The binder covers a surface where a strand near the target's N-terminus, a tryptophan-bearing strand and a helix form a largely hydrophobic patch, bordered by loops with many polar and charged side chains. The target is a phosphoribosyltransferase domain-containing protein from Candidatus Roizmanbacteria, and the binder is a three-helix minibinder of 65 residues. All structures and effects are computed rather than measured, by comparing how a structure prediction model rates each interface.

Target sequence: MNEMKFIKISWTQFAKDCISLTKRLEDKKIDKIVAITRGGLVVARILSDLLDVPISHITIASYANLQQQKVPRVTEASSNNYHGQTILITDEVSDTGHTFKRALSYFENLSVGRIYTLATYIKPKTIYTPDFYQRTINAWIIFPYEIKETADAFMKMYKDKNLVKKKLTEVGYEPWEIVAVIDKHS

Starting binder sequence: NDEELFERLFALFKEAVGGEEVPPEFKEYFREEFKEMAAHGGLDEEDLFAFQFRMIRIYNRMKNQ

Structure prediction before any mutation:
């Protein structure tokens, strides 16, 4: 059985990808960035600096209607007034696409002036392609700010600390990252 | 068939999370995600592995809320 491909994105590459995306936004007159938490926070923070635009946020559960309807639930929402504003909704990736569709549905009822969507990356089989994205990646993406979540999943799957350390090294973890998420030395 | 494949993947997921309780609504949510993945032509080995990783990641997030 073939193992899944992983790509670990460095902080440098992530920053370069965000800068490239900013160039595509120069003429859009964004009033506010709305980060889908948690994944959209880092790209939102970088774009907020580059565009000089404030940030708001929403939180959307990965599953919302467990009776077989696919409406992800908004579990935390911004207190800001969006009436008439041009907003940019951000996430790190459009993987299945459901999170963006839920975010768009939420804002449709709030008299927003204009909505743009952005993800740093998309997966080939997403049901929602954002208005802006940098690259299509057909691999599991390890973001530079998500090193523990991937390591925890490897521990659940393989249950062998030494094997997991080897696999993390193979996918591009540095020794200091492995210590932080597996060995927990002080 | 697709339903049998989903049941096998879910069983592997349950083994991965070990004796931890899995809400029935979690299973139904991922059954629907699996159907959509299959409808978009995504059932190669990499797709199935990624689906299992996603179930584990979302389960871990659910347990941490």
């Amino acid at each position: 059985m073939n193992e899944m491909k992983f790509i670990k994105i460095s902080w440098t590459q992530f920053a370069k990808d965000c800068i490239s995306l900013t160039k595509r936004l120069e003429d859009k007159k964004i009033d506010k960035i709305v980060a889908i938490t948690r994944g959209g926070l880092v790209v939102a923070r970088i774009l907020s600096d580059l565009l000089d635009v404030p940030i708001s946020h929403i939180t959307i559960a990965s599953y919302a209607n467990l009776q077989q309807q696919k409406v992800p639930r908004v579990t935390e929402a911004s207190s800001n007034n969006y009436h008439g504003q041009t907003i940019l909704i951000t996430d790190e990736v459009s993987d299945t696409g459901h999170t963006f569709k839920r975010a768009l549905s939420y804002f449709e009822n709030l008299s927003v002036g204009r909505i743009y969507t952005l993800a740093t990356y998309i997966k080939p089989k997403t049901i929602y392609t954002p208005d802006f994205y940098q690259r299509t990646i057909n691999a599991w993406i390890i973001f530079p700010y998500e090193i523990k979540e991937t390591a925890d999943a490897f521990m659940k799957m393989y249950k062998d600390k030494n094997l997991v350390k080897k696999k993390l090294t193979e996918v591009g973890y540095e020794p200091w990252e492995i210590v932080a998420v597996i060995d927990k030395h002080s | 068939n697709d339903e049998e494949l989903f049941e096998r993947l879910f069983a592997l997921f349950k083994e991965a999370v070990g004796g931890e309780e899995v809400p029935p609504e979690f299973k139904e949510y991922f059954r629907e995600e699996f159907k959509e993945m299959a409808a978009h032509g995504g059932l190669d080995e990499e797709d199935l592995f990624a689906f299992q990783f996603r179930m584990i990641r979302i389960y871990n997030r659910m347990k941490n809320q």

The starting binder serves as the first working design. The edit F53I changes a helix 3 residue whose ring lies against target M4, F6, W140, F154 and M157. Predicted affinity decreases, and the model no longer places the binder reliably. The smaller, branched isoleucine probably cannot fill the patch as the ring does, and F53 stays.

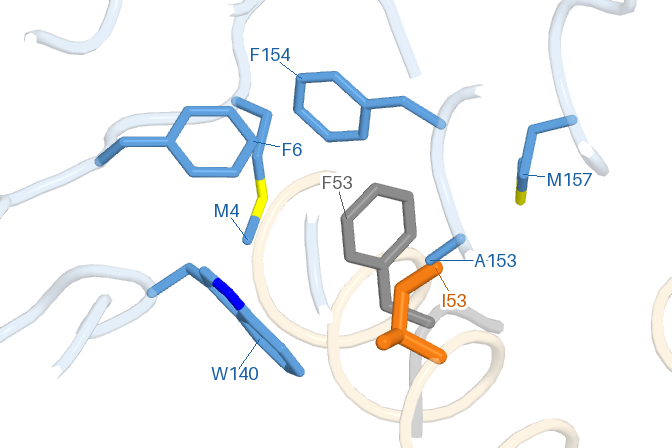
F53I is shown with the old side chain in gray, the new one in orange, and target residues including M4, F6, W140 and F154 in blue. Here and below, any dashes link polar atoms that lie close in one sampled model; the discussion ignores those that don't recur across predictions.

E45I and D47M replace two acids on helix 3: E45 only grazes target N2, while D47 forms a salt bridge with target K125. The pair decreases predicted affinity and is dropped. The binding mode becomes uncertain; losing the salt bridge is a plausible cause, although the edits are not tested separately.

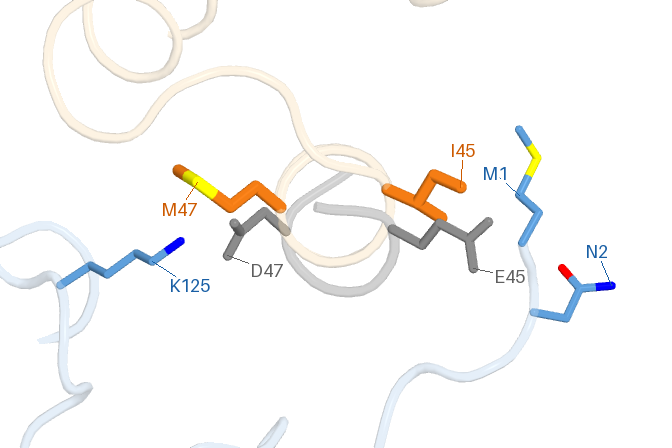
E45I and D47M are shown with target M1, N2 and K125.

On helix 2, E25R alters a residue resting on target L66, and E33D shortens one that hydrogen-bonds to target H98. Predicted affinity is essentially unchanged, so neither is adopted. Binder R25 keeps the L66 contact and reaches target Q69, whereas D33 just brushes target T96. Binder positions 33 and 36 both lose their hydrogen bonds to H98, suggesting that these are dispensable or offset by the new packing.

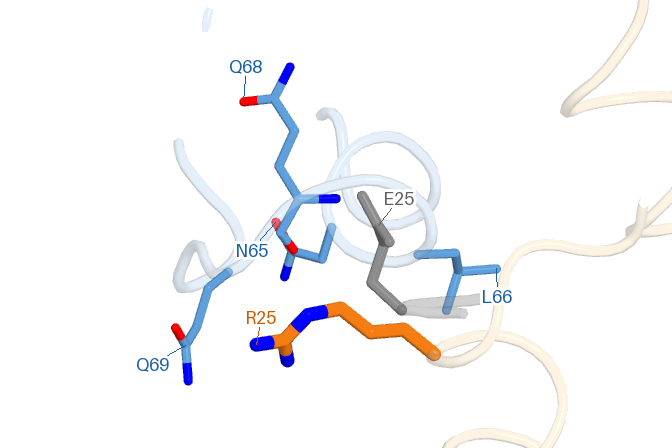
E25R is shown with target N65, L66, Q68 and Q69.

Another helix 2 variant combines E28Y, at a residue in marginal contact with target L66, and E36K, at one hydrogen-bonded to target H98. Here predicted affinity decreases, and both glutamates stay. No dependable complex emerges to explain why. Since the previous variant tolerates losing the same hydrogen bond, the cost may come from the reversed charge or the added tyrosine.

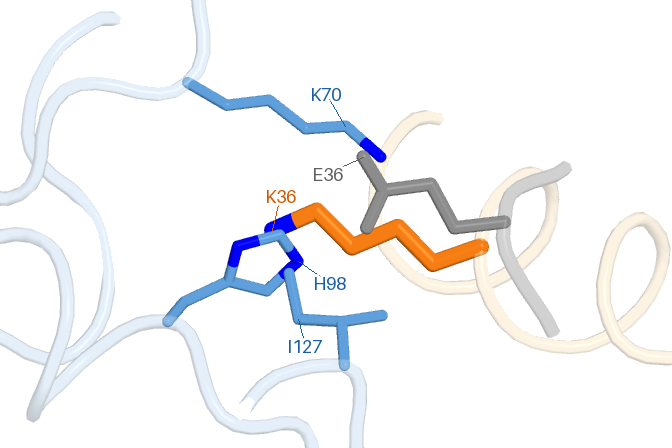
E36K, overlaid on the earlier design's pose, is shown with target K70, H98 and I127.

E15Q changes a helix 1 residue with a backbone hydrogen bond to target K159, and F49Q replaces a helix 3 ring contacting target M4, F6 and M157. The result is a decrease in predicted affinity, and the variant is set aside. Its placement is unresolved, but a polar amide seems a poor match for those hydrophobic neighbours, whereas a backbone bond need not depend on the side chain.

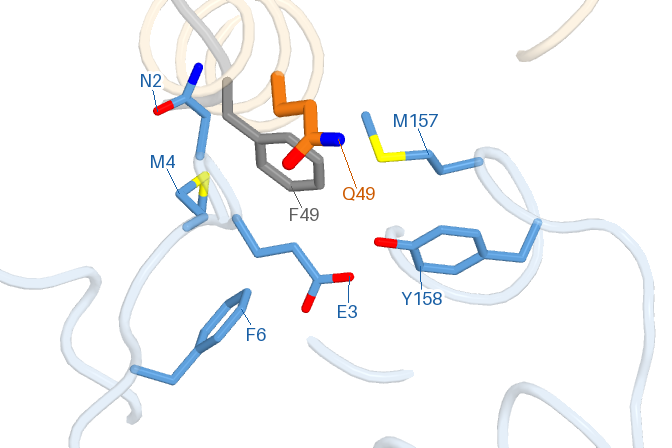
F49Q is shown among target residues including M4, F6, M157 and Y158.

A50Q lengthens a small helix 3 residue that sits against target M4 and W140. Predicted affinity increases, and the edit enters the working design. The glutamine hydrogen-bonds to target K123 and N138 and lies against A139. It probably helps by reaching polar partners at the rim of the patch, which a methyl group cannot engage.

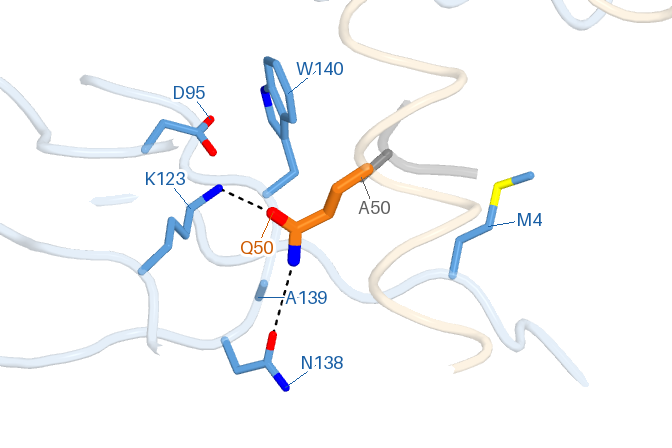
A50Q is shown among target residues including K123, N138, A139 and W140.

Y29A removes a helix 2 ring that contacts target S62, Y63 and L66 and hydrogen-bonds to the S62 backbone; the accompanying N64R changes a helix 3 residue with no consistent partner. Predicted affinity decreases sharply, and both are discarded. The binder shifts, its A29 retains only target Y63, and its R64 approaches the similarly charged target R38. Lost packing and repulsion may both contribute.

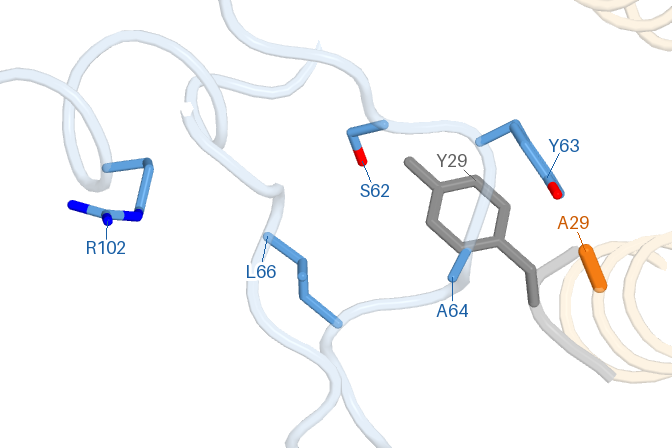
Y29A is shown with target residues including S62, Y63 and L66.

E33L is paired with M62S. In the working design, binder E33 lightly touches target T96 and H98, and M62, on helix 3, contacts target Y63. Together the edits increase predicted affinity and are carried forward. L33 settles against T96, and the new serine still meets Y63, although binder Y29 loses its hydrogen bond and packing with target S62. Leucine may suit the threonine's methyl group better than a carboxylate does, but either edit could supply the gain.

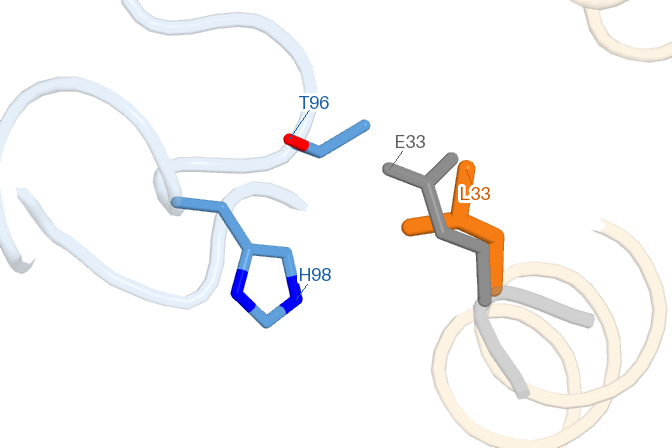
E33L is shown with target T96 and H98.

M37H acts on a helix 2 residue that only skims target K125. A large decrease in predicted affinity follows, so methionine remains. The histidine makes fuller contact with K125, while binder S62 loses target Y63. These contacts do not readily explain so large an effect; a rigid, polar ring may fit less well than a flexible, nonpolar chain.

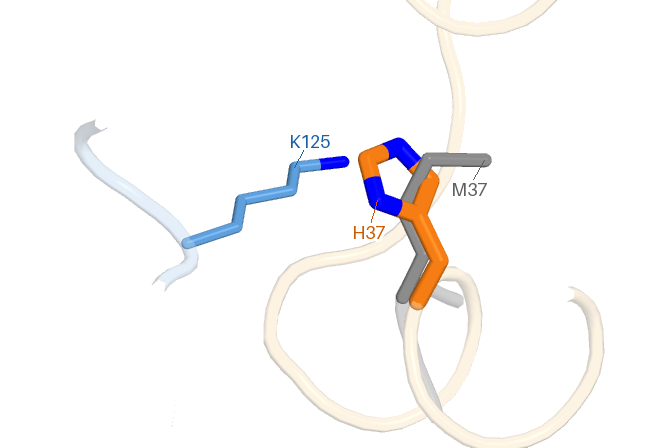
M37H is shown beside target K125.

Y59F removes the hydroxyl from a helix 3 tyrosine lying against target K156. Predicted affinity holds about level, and the working design keeps tyrosine. The phenylalanine has no persistent target contact, which suggests that the original packing contributes little.

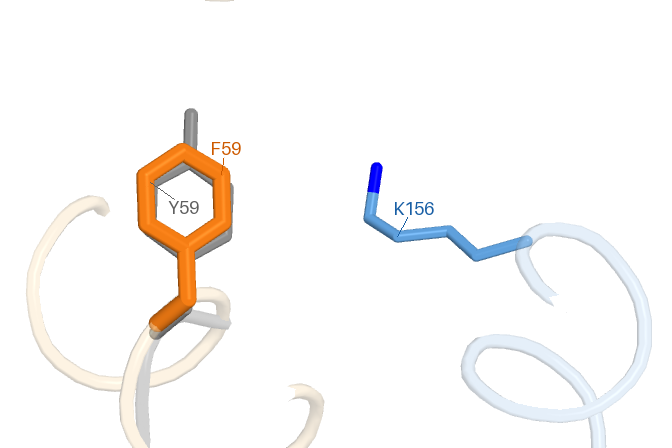
Y59F is shown beside target K156.

Y59L edits the same tyrosine, this time alongside R54E. Binder R54, also on helix 3, forms a salt bridge with target D95 and contacts T96 and W140, despite the positive charge of target K123 nearby. Predicted affinity decreases greatly, and neither edit is kept. E54 now puts a negative charge near D95 and lacks the arginine's packing, while L59 loses K156. Because Y59F loses that contact without evident cost, the charge reversal is the likelier cause.

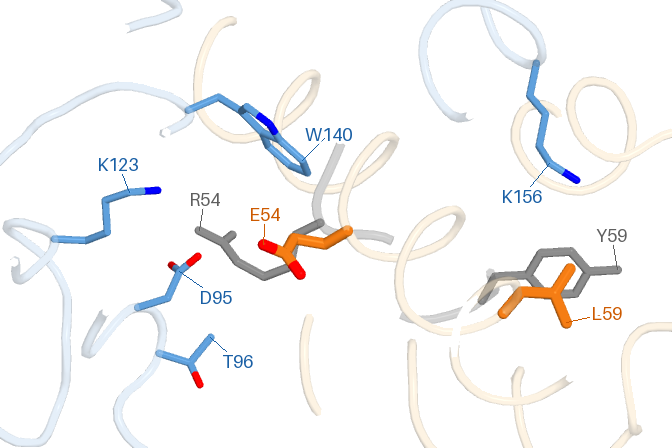
R54E and Y59L are shown with target D95, T96, K123, W140 and K156.

F26Q replaces a helix 2 ring touching target Y63 and L66, and N60M replaces a helix 3 residue touching target K156. There is no appreciable change in predicted affinity, and the working design stands. Binder Q26 disengages, while M60 spreads across target D152, A153 and K156. The two effects may cancel, or both may be small.

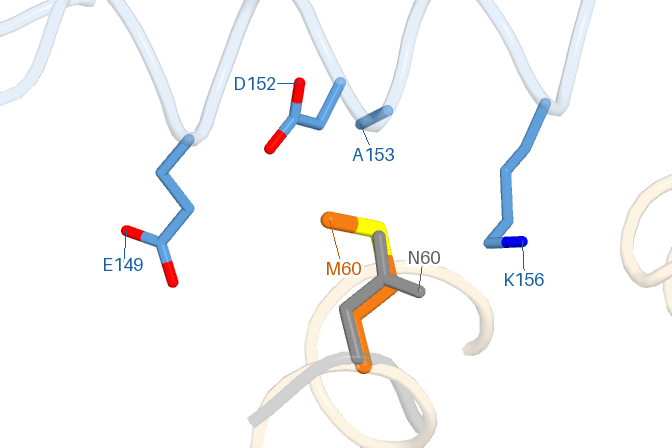
N60M is shown with target E149, D152, A153 and K156.

F26Y instead adds a hydroxyl to the ring beside target Y63 and L66, and comes with F49M, at a residue that by now has no stable target contact. Predicted affinity stays about the same, so the pair is not taken up. Binder M49 lies along target N2, E3 and M4, but Y26 only grazes target Y63 and A64, possibly offsetting that added packing.

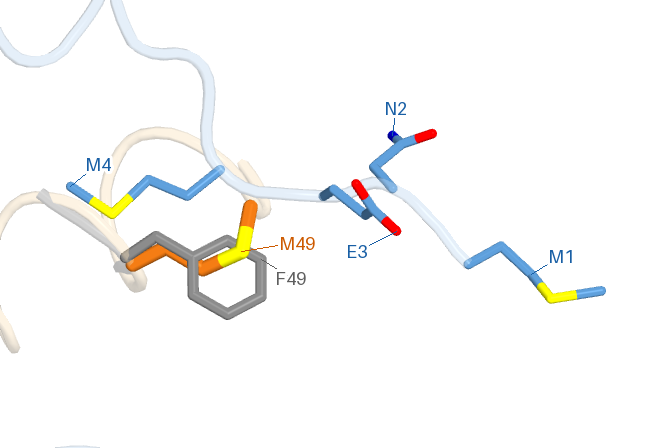
F49M, from the variant containing F26Y, is shown with target M1, N2, E3 and M4.

F49M, again replacing the disengaged ring, is next combined with I58N, at a helix 3 residue that contacts target Y63. With this pairing predicted affinity increases, and both edits join the working design. M49 again meets target N2, E3 and M4, while N58 has no regular partner. Elsewhere, binder V17 gains contact with target K156, binder M37 meets target T96, and binder H40 hydrogen-bonds to the target T126 backbone. The gain may reflect flexible methionine fitting the N-terminal segment, these wider adjustments, or both; neither edit is isolated.

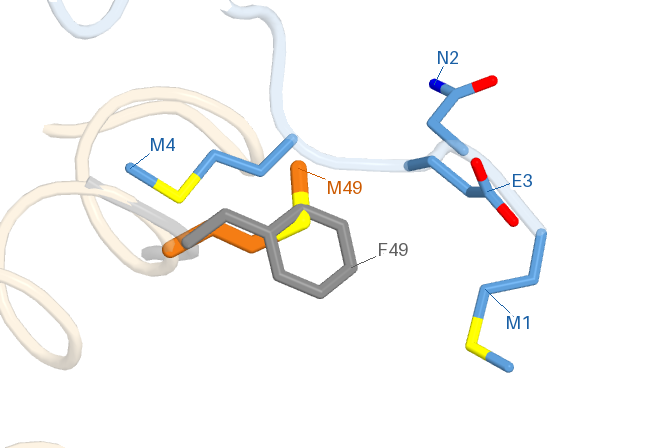
F49M, from the variant containing I58N, is shown with target M1, N2, E3 and M4.

A16D changes a helix 1 residue with a backbone hydrogen bond to target K159, and R57V shortens a helix 3 residue lying on target W140 and E149. Predicted affinity increases, and both are retained. D16 keeps the backbone bond and adds contact with target M157, while V57 preserves both of the arginine's contacts. A compact valine may provide that packing with less cost in flexibility, and aspartate may suit the nearby lysine, but their shares cannot be separated.

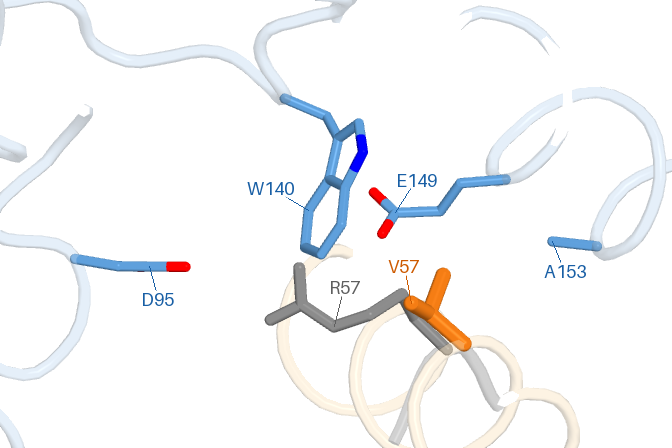
R57V is shown with target D95, W140, E149 and A153.

The best design overall carries A16D, E33L, F49M, A50Q, R57V, I58N and M62S. Its predicted affinity is far higher than that of the starting binder, and its interface is modelled with confidence.

Final binder sequence: NDEELFERLFALFKEDVGGEEVPPEFKEYFRELFKEMAAHGGLDEEDLMQFQFRMIVNYNRSKNQ

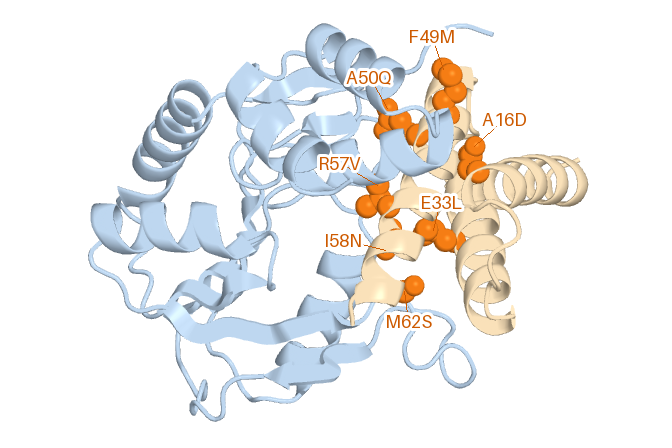
The whole final complex is shown with the target in pale blue, the binder in pale orange, and side chains that differ from the start as orange spheres.

The predictions favor a binder whose helix 3 sets a large aromatic residue, F53, into the patch formed by target M4, F6, W140, F154 and M157, with nonpolar M49, I56 and V57 around it. At the rim they favor matched polar groups: an acid at binder position 47 for target K125, glutamine at 50 for target K123, and arginine at 54 for target D95. On helix 2, the preferred arrangement has aromatic Y29 against target Y63 and L66, and nonpolar L33 and M37 against target T96. Binder positions 25, 26, 59 and 60 appear more tolerant. Single edits argue against isoleucine at 53 and histidine at 37. Paired edits argue, less directly, against trimming Y29, removing the acid at 47, placing lysine at 36 or glutamine at 49, and introducing like charges beside target D95 or R38.